# Exploring a minibinder's interface with a DUF982 protein

The target is a DUF982 domain-containing protein from an unclassified Aureimonas.

Target sequence: MPLHQFEEPLVIYTSLGFTREIGTVLQAIDVLLNWPSRRHVADYYAALDACGSALRGEASVAGAREAFRLFAEHTGILALEHFRTGAALAEGRPGDRA

Starting minibinder: DDYIVKIIEALINGDLEKAFNYLKKIKSSASDSIKKLIDKAEKAYEKLVANANADEDIIEELERDVRKKFMAVLSELESQ

Backbone model:
């Protein structure tokens, strides 16, 4: 059973140019723990703290997802968040899909 | 489970020894597939410890291998 599942998965680009779905807090942590140390900036630490707090039940899974999404966006690896809803190039924004 | 969270917190803090000790605690009750992944993770950690005097680049590579294998155990546990 997935540990702390995201309400919607995020899609990121990998180092090989393919995509990977990130649907759980554990999967987000996997990306973060293998992130190059030279690129550990504020967004990295915020995402790691939020994900760790969500695992401990001290913060929301939705908050961890948003922190990881911001990390992915600011580091340039975030792919289309809601491409499955027919908005092919749109960024995932709540309320834009009415 | 509690051990998944404790291993992850240890990994976040860079405390591979603590992560290794928790990993060993889950081995006795693990499925065969999990036990095989734990064996690989243990070998990676033991290789890191055995090479404590290696060059910084080698240490970093060994540490990365340990983290990768520990996360593979956790990913498989999550899928079960």
């Amino acid at each position: 059973m997935p540990l702390h599942q995201f309400e919607e998965p995020l899609v990121i680009y990998t180092s090989l140019g393919f995509t990977r779905e990130i649907g759980t807090v554990l999967q987000a942590i996997d990306v973060l723990l293998n992130w190059p140390s030279r690129r550990h900036v504020a967004d990295y630490y915020a995402a790691l703290d939020a994900c760790g707090s969500a695992l401990r039940g001290e913060a929301s899974v939705a908050g961890a997802r948003e922190a990881f999404r911001l990390f992915a966006e600011h580091t340039g690896i975030l792919a289309l968040e809601h491409f499955r809803t027919g908005a092919a190039l749109a960024e995932g924004r709540p309320g834009d899909r009415a | 489970d509690d051990y998944i969270v404790k291993i992850i917190e240890a990994l976040i803090n860079g405390d591979l020894e603590k992560a290794f000790n928790y990993l060993k605690k889950i081995k006795s009750s693990a499925s065969d597939s999990i036990k095989k992944l734990i064996d690989k993770a243990e070998k990676a950690y033991e290789k890191l410890v055995a090479n404590a005097n290696a060059d910084e680049d080698i240490i970093e590579e060994l540490e990365r291998d340990v983290r990768k294998k520990f996360m593979a155990v956790l990913s498989e546990l999550e899928s079960q």

All structures and binding outcomes here are computed predictions, not measurements.

## 1. E9V+L11I

In the binder's first helix, Glu9 forms a salt bridge with target Arg56, and Leu11 rests against target Leu33. Should E9V+L11I go into affinity maturation?

No; it is predicted to undermine binding, so the starting design remains the parent. The candidate cannot be placed reliably on the target. Valine cannot form a salt bridge, and both new residues are beta-branched, which suits helices less well. Either mutation could be responsible.

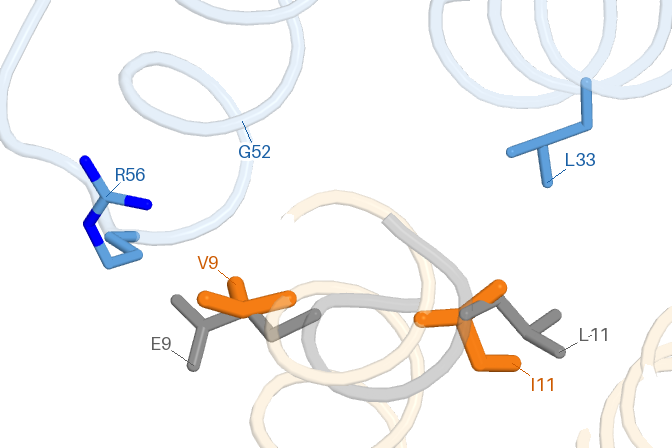
E9V+L11I near target Leu33, Gly52 and Arg56, with old side chains gray, new ones orange and target residues blue. Dashes in these pictures mark polar contacts in a single prediction; some don't hold up in repeat predictions, and the text doesn't count them.

## 2. I12W+L74Q

Binder Ile12, in helix 1, contacts target Leu48, while Leu74, in helix 4, contacts target Leu26. How would you describe the impact of I12W+L74Q?

Strongly negative, most likely, and the parent stays. No dependable binding arrangement emerges. Tryptophan may crowd its site, and glutamine brings a polar amide to a hydrophobic contact.

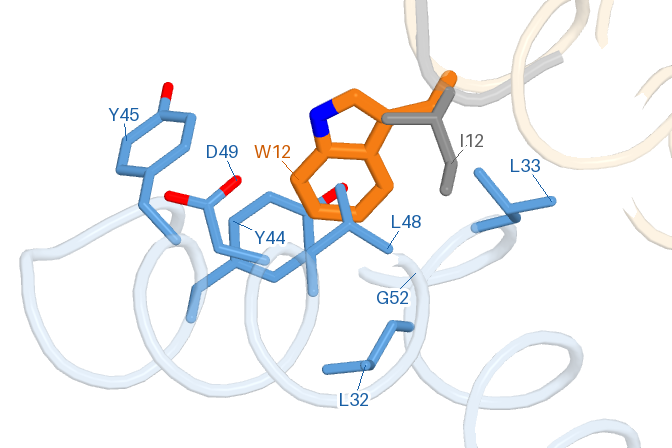
I12W laid onto the parent's pose, near target Tyr45, Leu48, Asp49 and Gly52.

## 3. S75W

Ser75, in the binder's fourth helix, only grazes target Leu26. What does S75W do to binding?

It is predicted to impair binding and is dropped. The modelled complex is too uncertain to reveal new contacts. Tryptophan's broad, fused rings may fit this spot poorly.

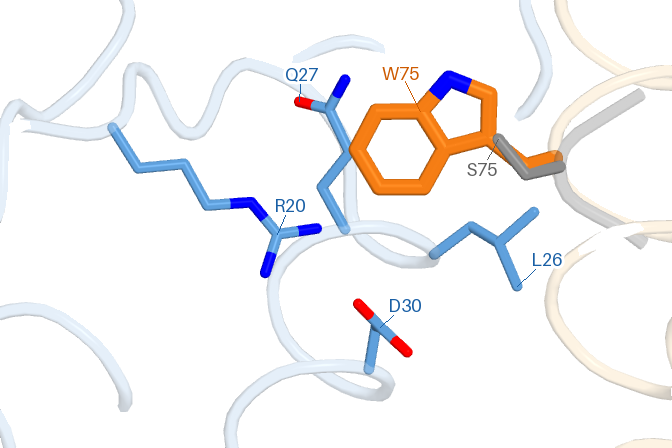
S75W beside target Arg20, Leu26, Gln27 and Asp30.

## 4. E9D+E78D

Binder Glu9 lies against target Arg56 and pairs with its charge. Glu78, at the end of helix 4, contacts target Pro2 and Leu26 and hydrogen-bonds to the Leu3 backbone. How should E9D+E78D rank against the parent?

Above it in predicted binding, so it becomes the new parent. Asp9 keeps the salt bridge, while Asp78 keeps the earlier contacts and also nestles against Leu3. Shorter acids may hold these interactions with less flexibility to lose, though we cannot divide the credit between them.

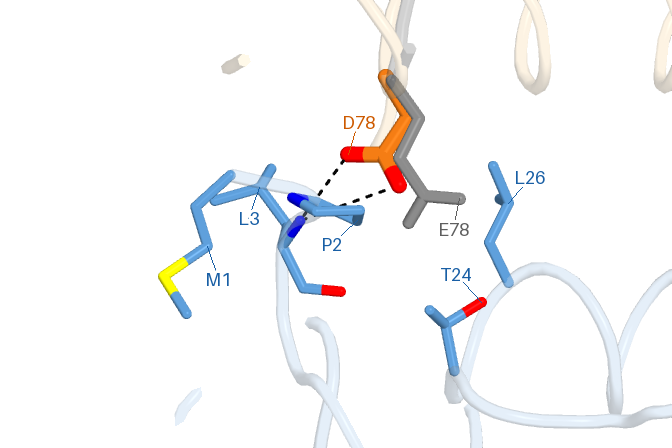
E78D beside target Met1, Pro2, Leu3 and Leu26.

## 5. I8W+D78A

Ile8, in binder helix 1, sits among target Leu26, Ile29 and Leu55. Binder Asp78 meets target Pro2, Leu3 and Leu26. Does I8W+D78A bind more tightly or more loosely than the parent?

Far more loosely, according to the prediction, and it is set aside. The candidate has no convincing position on the target. Tryptophan may overfill the hydrophobic hollow, and alanine cannot make a side-chain hydrogen bond; this pair alone cannot tell us which matters.

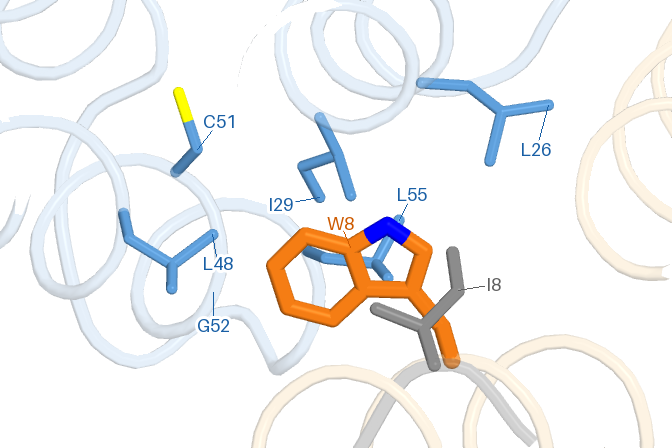
I8W laid onto the parent's pose, among target Leu26, Ile29, Leu48 and Leu55.

## 6. E60D+R67E+D78N

Along binder helix 4, Glu60 hydrogen-bonds to target Ser37, Arg67 touches target Leu33 and bonds to its backbone, and Asp78 bonds to the target's Leu3 backbone. Is E60D+R67E+D78N worth carrying forward?

No; it is expected to weaken binding severely. Its placement is uncertain, so we can only reason from chemistry. Glutamate cannot donate hydrogen bonds as arginine does, Asp60 has less reach, and Asn78 lacks the charge. Any of these could contribute.

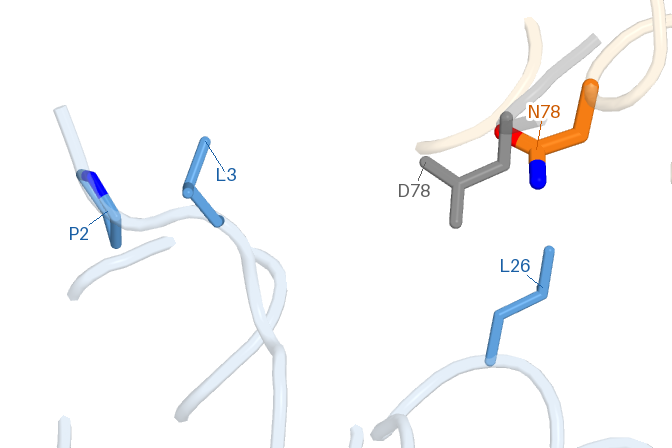
D78N beside target Pro2, Leu3 and Leu26.

## 7. D78A

Binder Asp78 contacts target Pro2, Leu3 and Leu26, including its hydrogen bond to the Leu3 backbone. What is the impact of D78A by itself?

Negligible, most likely, and the parent keeps Asp78. Alanine just brushes target Met1, Leu3 and Leu26, so the hydrogen bond appears dispensable. That points to I8W as the main cause of the loss in candidate 5.

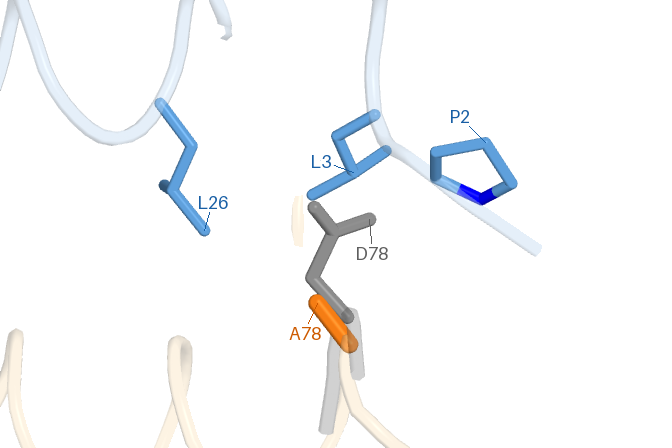
D78A beside target Pro2, Leu3 and Leu26.

## 8. S75Y

Return to binder Ser75 and its faint contact with target Leu26. What does S75Y do?

It enhances predicted binding and gives us a new parent. Tyr75 lies against target Leu26, Gln27 and Asp30 and hydrogen-bonds to Arg20 and Asp30, although binder Met71 loses its contact with target Leu33.

Why might tyrosine help where tryptophan hurt? Its narrower ring carries a hydroxyl that can both donate and accept hydrogen bonds, which probably suits a patch with hydrophobic surface and both charges.

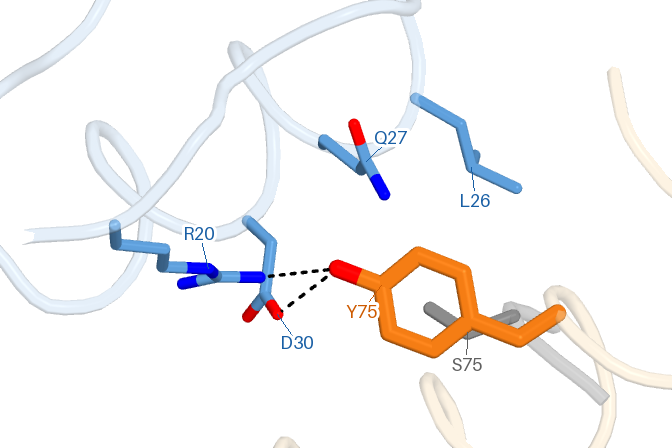
S75Y beside target Arg20, Leu26, Gln27 and Asp30.

## 9. M71F

Met71, a turn earlier in binder helix 4, now contacts target Leu26 and Asp30. Where should M71F rank?

About level with the parent in predicted binding, so it is not adopted. Phe71 keeps those contacts and reaches target Ile29 and Leu33, while binder Ile4 settles against target Leu3. The broader contact brings no clear gain, perhaps because methionine already fills the site adequately.

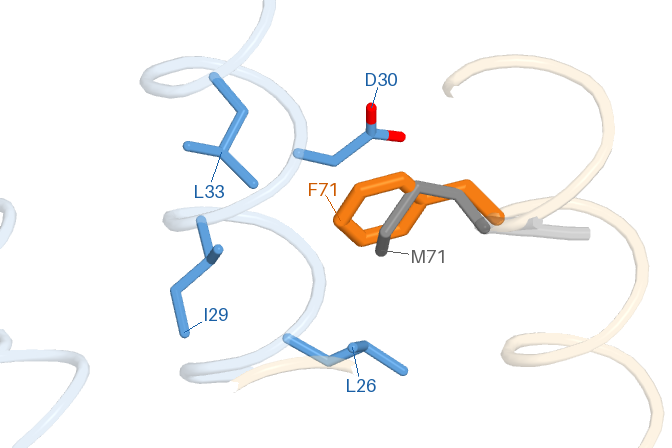
M71F against target Leu26, Ile29, Asp30 and Leu33.

## 10. D2Y+L23I+M71F

Binder Asp2, in helix 1, and Leu23, in helix 2, have no lasting contact with the target, whereas Met71 meets target Leu26 and Asp30. Would you expect D2Y+L23I+M71F to bind more tightly or more loosely?

More tightly, the prediction says, and all three mutations enter the parent. Phe71 again spans target Leu26, Ile29, Asp30 and Leu33, while binder Leu11 loses contact with Leu33. Neither Tyr2 nor Ile23 engages the target. Since M71F alone was neutral, the contacts do not explain the gain; an indirect effect on the binder's fold is possible.

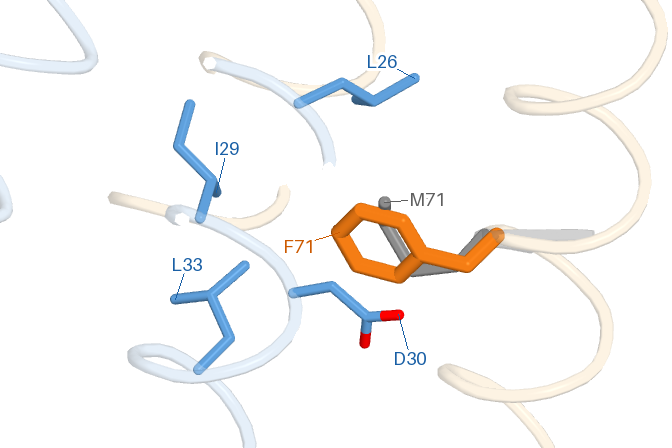
M71F within the triple mutant, against target Leu26, Ile29, Asp30 and Leu33.

## 11. F71L

Binder Phe71 covers target Leu26, Ile29, Asp30 and Leu33. Should F71L go into affinity maturation?

No; predicted binding falls sharply. Leu71 retains only the Asp30 contact, and binder Leu11 returning to target Leu33 does not compensate. Hydrophobicity alone seems insufficient: phenylalanine and methionine both reach farther than the compact, branched leucine.

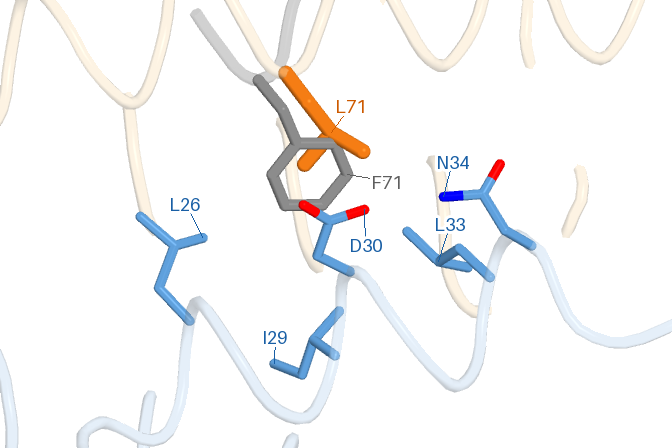
F71L near target Leu26, Ile29, Asp30, Leu33 and Asn34.

## 12. D1E+D9S+R64K

At the binder's N-terminus, Asp1 contacts target Leu3. Asp9 pairs with target Arg56, and Arg64, in helix 4, hydrogen-bonds to the backbone of target Asn34. How would you describe the effect of D1E+D9S+R64K?

Negative, most likely, so the parent stands. Glu1 and Ser9 only skim their partners, and Lys64 holds no persistent contact. The lost salt bridge and hydrogen bond are plausible causes, but no mutation is isolated here.

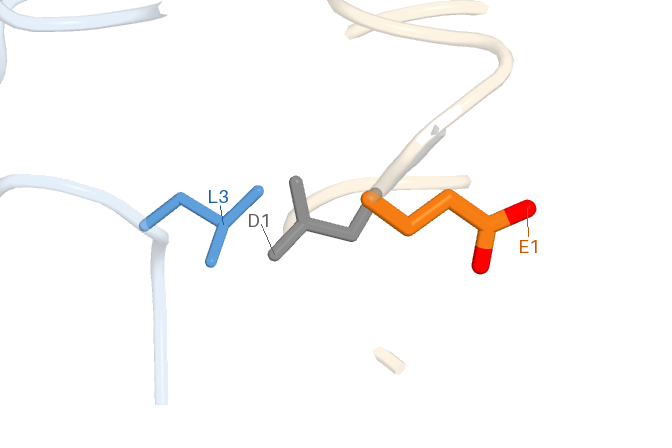
D1E beside target Leu3.

## 13. D1E+Y75H

Binder Asp1 touches target Leu3. Tyr75 lies along target Leu26, Gln27 and Asp30, with hydrogen bonds to Arg20 and Asp30. What does D1E+Y75H do to binding?

It weakens the predicted interaction and is not kept. Glu1 still contacts Leu3, and His75 preserves the packing and the Asp30 bond, but the bond to Arg20 disappears. Histidine may be too short to bridge both charged residues, although D1E could share the blame.

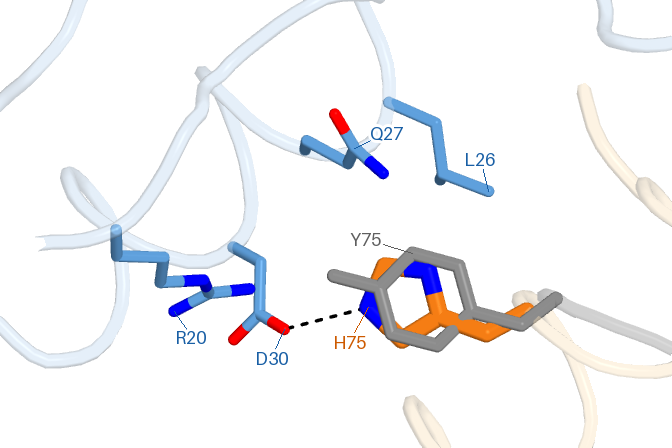
Y75H beside target Arg20, Leu26, Gln27 and Asp30.

## 14. R67H+F71R

In this parent, binder Arg67 only brushes target Leu33 and Asn34, while Phe71 lies across target Leu26, Ile29, Asp30 and Leu33. How should R67H+F71R rank?

Far below the parent in predicted binding, and it is discarded. No trustworthy complex is obtained. Despite the nearby Asp30, Arg71 would put a charge on a largely hydrophobic surface. That seems the likelier problem, though His67 may contribute.

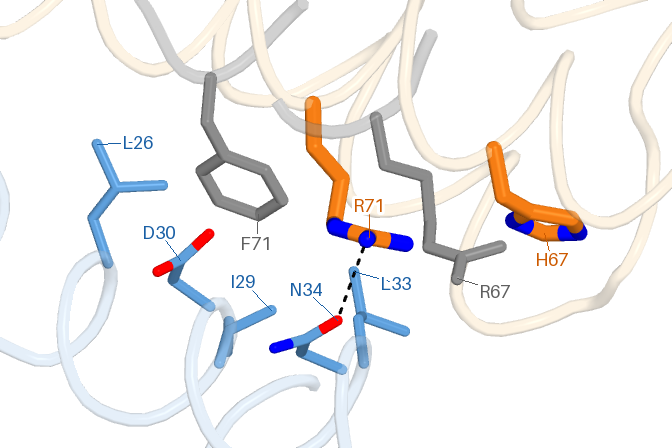
R67H+F71R near target Leu26, Ile29, Asp30, Leu33 and Asn34.

## 15. D9N+L74W

Binder Asp9 makes the salt bridge to target Arg56, and Leu74 leans on target Leu26. Does D9N+L74W tighten or loosen binding?

It is predicted to loosen it greatly, leaving the parent in place. How this candidate would dock is unclear. Asparagine keeps aspartate's size without its charge, and tryptophan may be too bulky beside Leu26; either could be costly.

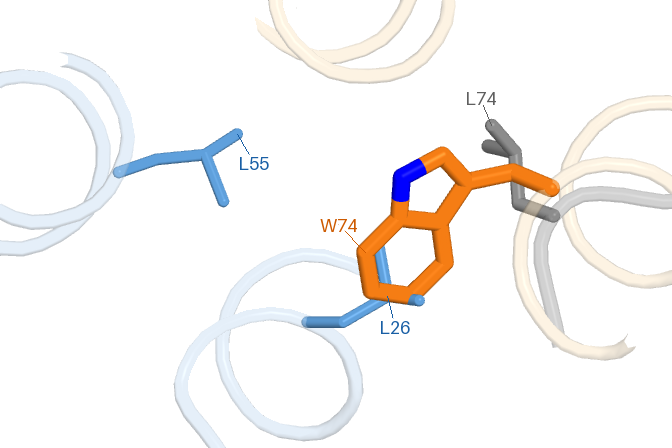
L74W laid onto the parent's pose, near target Leu26 and Leu55.

## 16. I4A+R67I+L74E

Ile4, in binder helix 1, lightly touches target Leu3 and Leu55. Binder Arg67 grazes target Leu33 and Asn34, and Leu74 contacts target Leu26. Should I4A+R67I+L74E advance?

No; it seems to undermine predicted binding badly, and no reliable arrangement is found. Glu74 would press a charge against a leucine, Ala4 removes hydrophobic bulk, and Ile67 gives up a polar tip. Their separate costs are unknown.

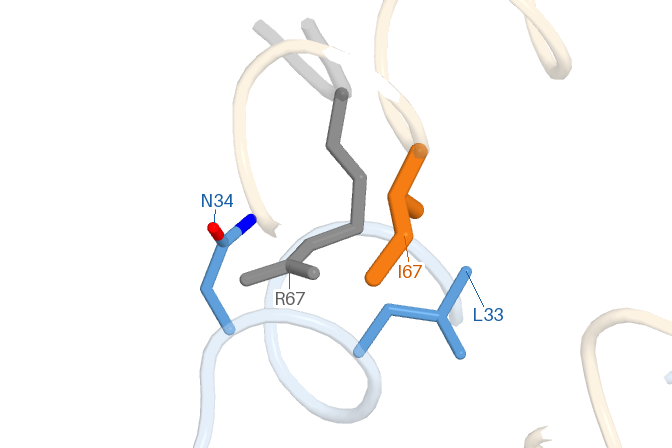
R67I beside target Leu33 and Asn34.

## 17. I12M+L16Y+L62V

Binder Ile12 contacts target Leu48. Leu16, in helix 2, and Leu62, in helix 4, make no regular contact with the target. What is the impact of I12M+L16Y+L62V?

Probably negligible, so the parent is retained. Met12 keeps the Leu48 contact and adds target Gly52, while binder Arg67 gains a hydrogen bond to target Asn34. Tyr16 and Val62 stay out of the interface. A flexible hydrophobic residue appears acceptable at position 12.

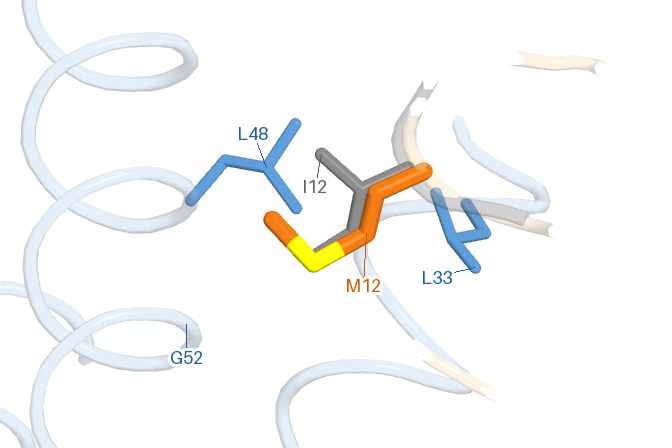
I12M near target Leu33, Leu48 and Gly52.

## 18. I4P+I12S+L74Q

Binder Ile4 skims target Leu3 and Leu55, Ile12 meets target Leu48, and Leu74 meets target Leu26. What does I4P+I12S+L74Q do?

It greatly impairs predicted binding and is dropped. The binder adopts a different pose, with Ser12 touching target Asp49 and hydrogen-bonding to its backbone. Pro4 and Gln74 have no stable target contacts. Replacing hydrophobic anchors with polar residues probably undoes the original fit, and proline may also disturb helix 1.

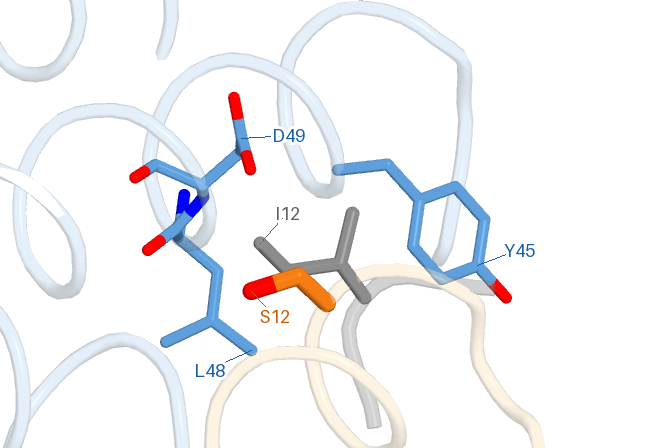
I12S near target Tyr45, Leu48 and Asp49, with the parent laid onto the new pose.

## 19. S33K

Ser33, in binder helix 3, has no sustained contact with the target. Where should S33K rank?

Level with the parent in predicted binding, so it is not adopted. Lys33 also stays clear of the target, which probably explains the tolerance. Elsewhere, binder Leu11 regains target Leu33 and Arg67 hydrogen-bonds to target Asn34, without evident benefit.

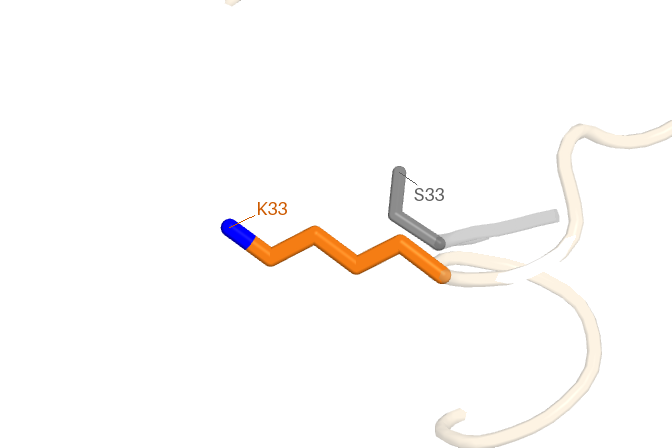
S33K, with no target residue close enough to be drawn.

## What does this target want from a binder?

The best design is candidate 10, which carries D2Y+E9D+L23I+M71F+S75Y+E78D. It is predicted to bind far better than the starting design, with a confidently modelled interface.

Final sequence: DYYIVKIIDALINGDLEKAFNYIKKIKSSASDSIKKLIDKAEKAYEKLVANANADEDIIEELERDVRKKFFAVLYELDSQ

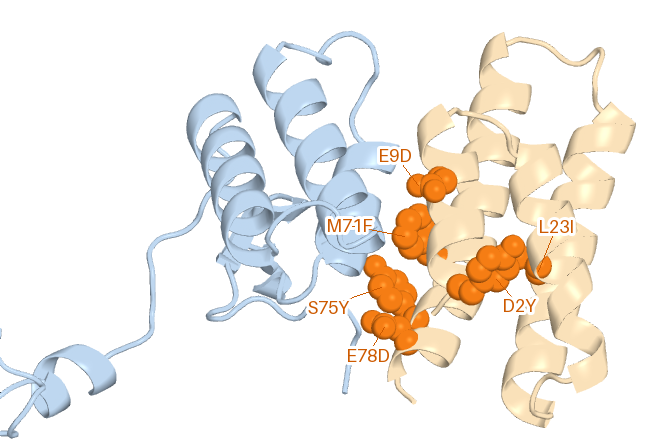
The final complex, with the target pale blue, the binder pale orange and side chains that differ from the start as orange spheres.

The predictions favor a hydrophobic center built from binder helices 1 and 4. Val5 meets target Leu55, Ile8 sits among Leu26, Ile29 and Leu55, Ile12 meets Leu48, and Leu74 meets Leu26. Medium-sized aliphatic side chains suit these sites, with methionine apparently tolerated at 12. Binder position 71 needs a longer hydrophobic reach, supplied by phenylalanine or methionine.

Around that center, the predictions favor tyrosine at binder position 75, bridging target Arg20 and Asp30, and an acid at 9, facing target Arg56. Binder Arg64, bonded to the target's Asn34 backbone, and Asp1, against Leu3, are reasonable to keep, though neither was tested alone. Asp78 also contacts the target's N-terminus, but alanine serves about as well.

What should we avoid? The predictions argue directly against leucine at 71 and tryptophan at 75, and strongly suggest avoiding tryptophan at 8. Evidence from combined mutations also disfavors tryptophan or polar residues at 12 and 74, arginine at 71, and loss of the charge at 9.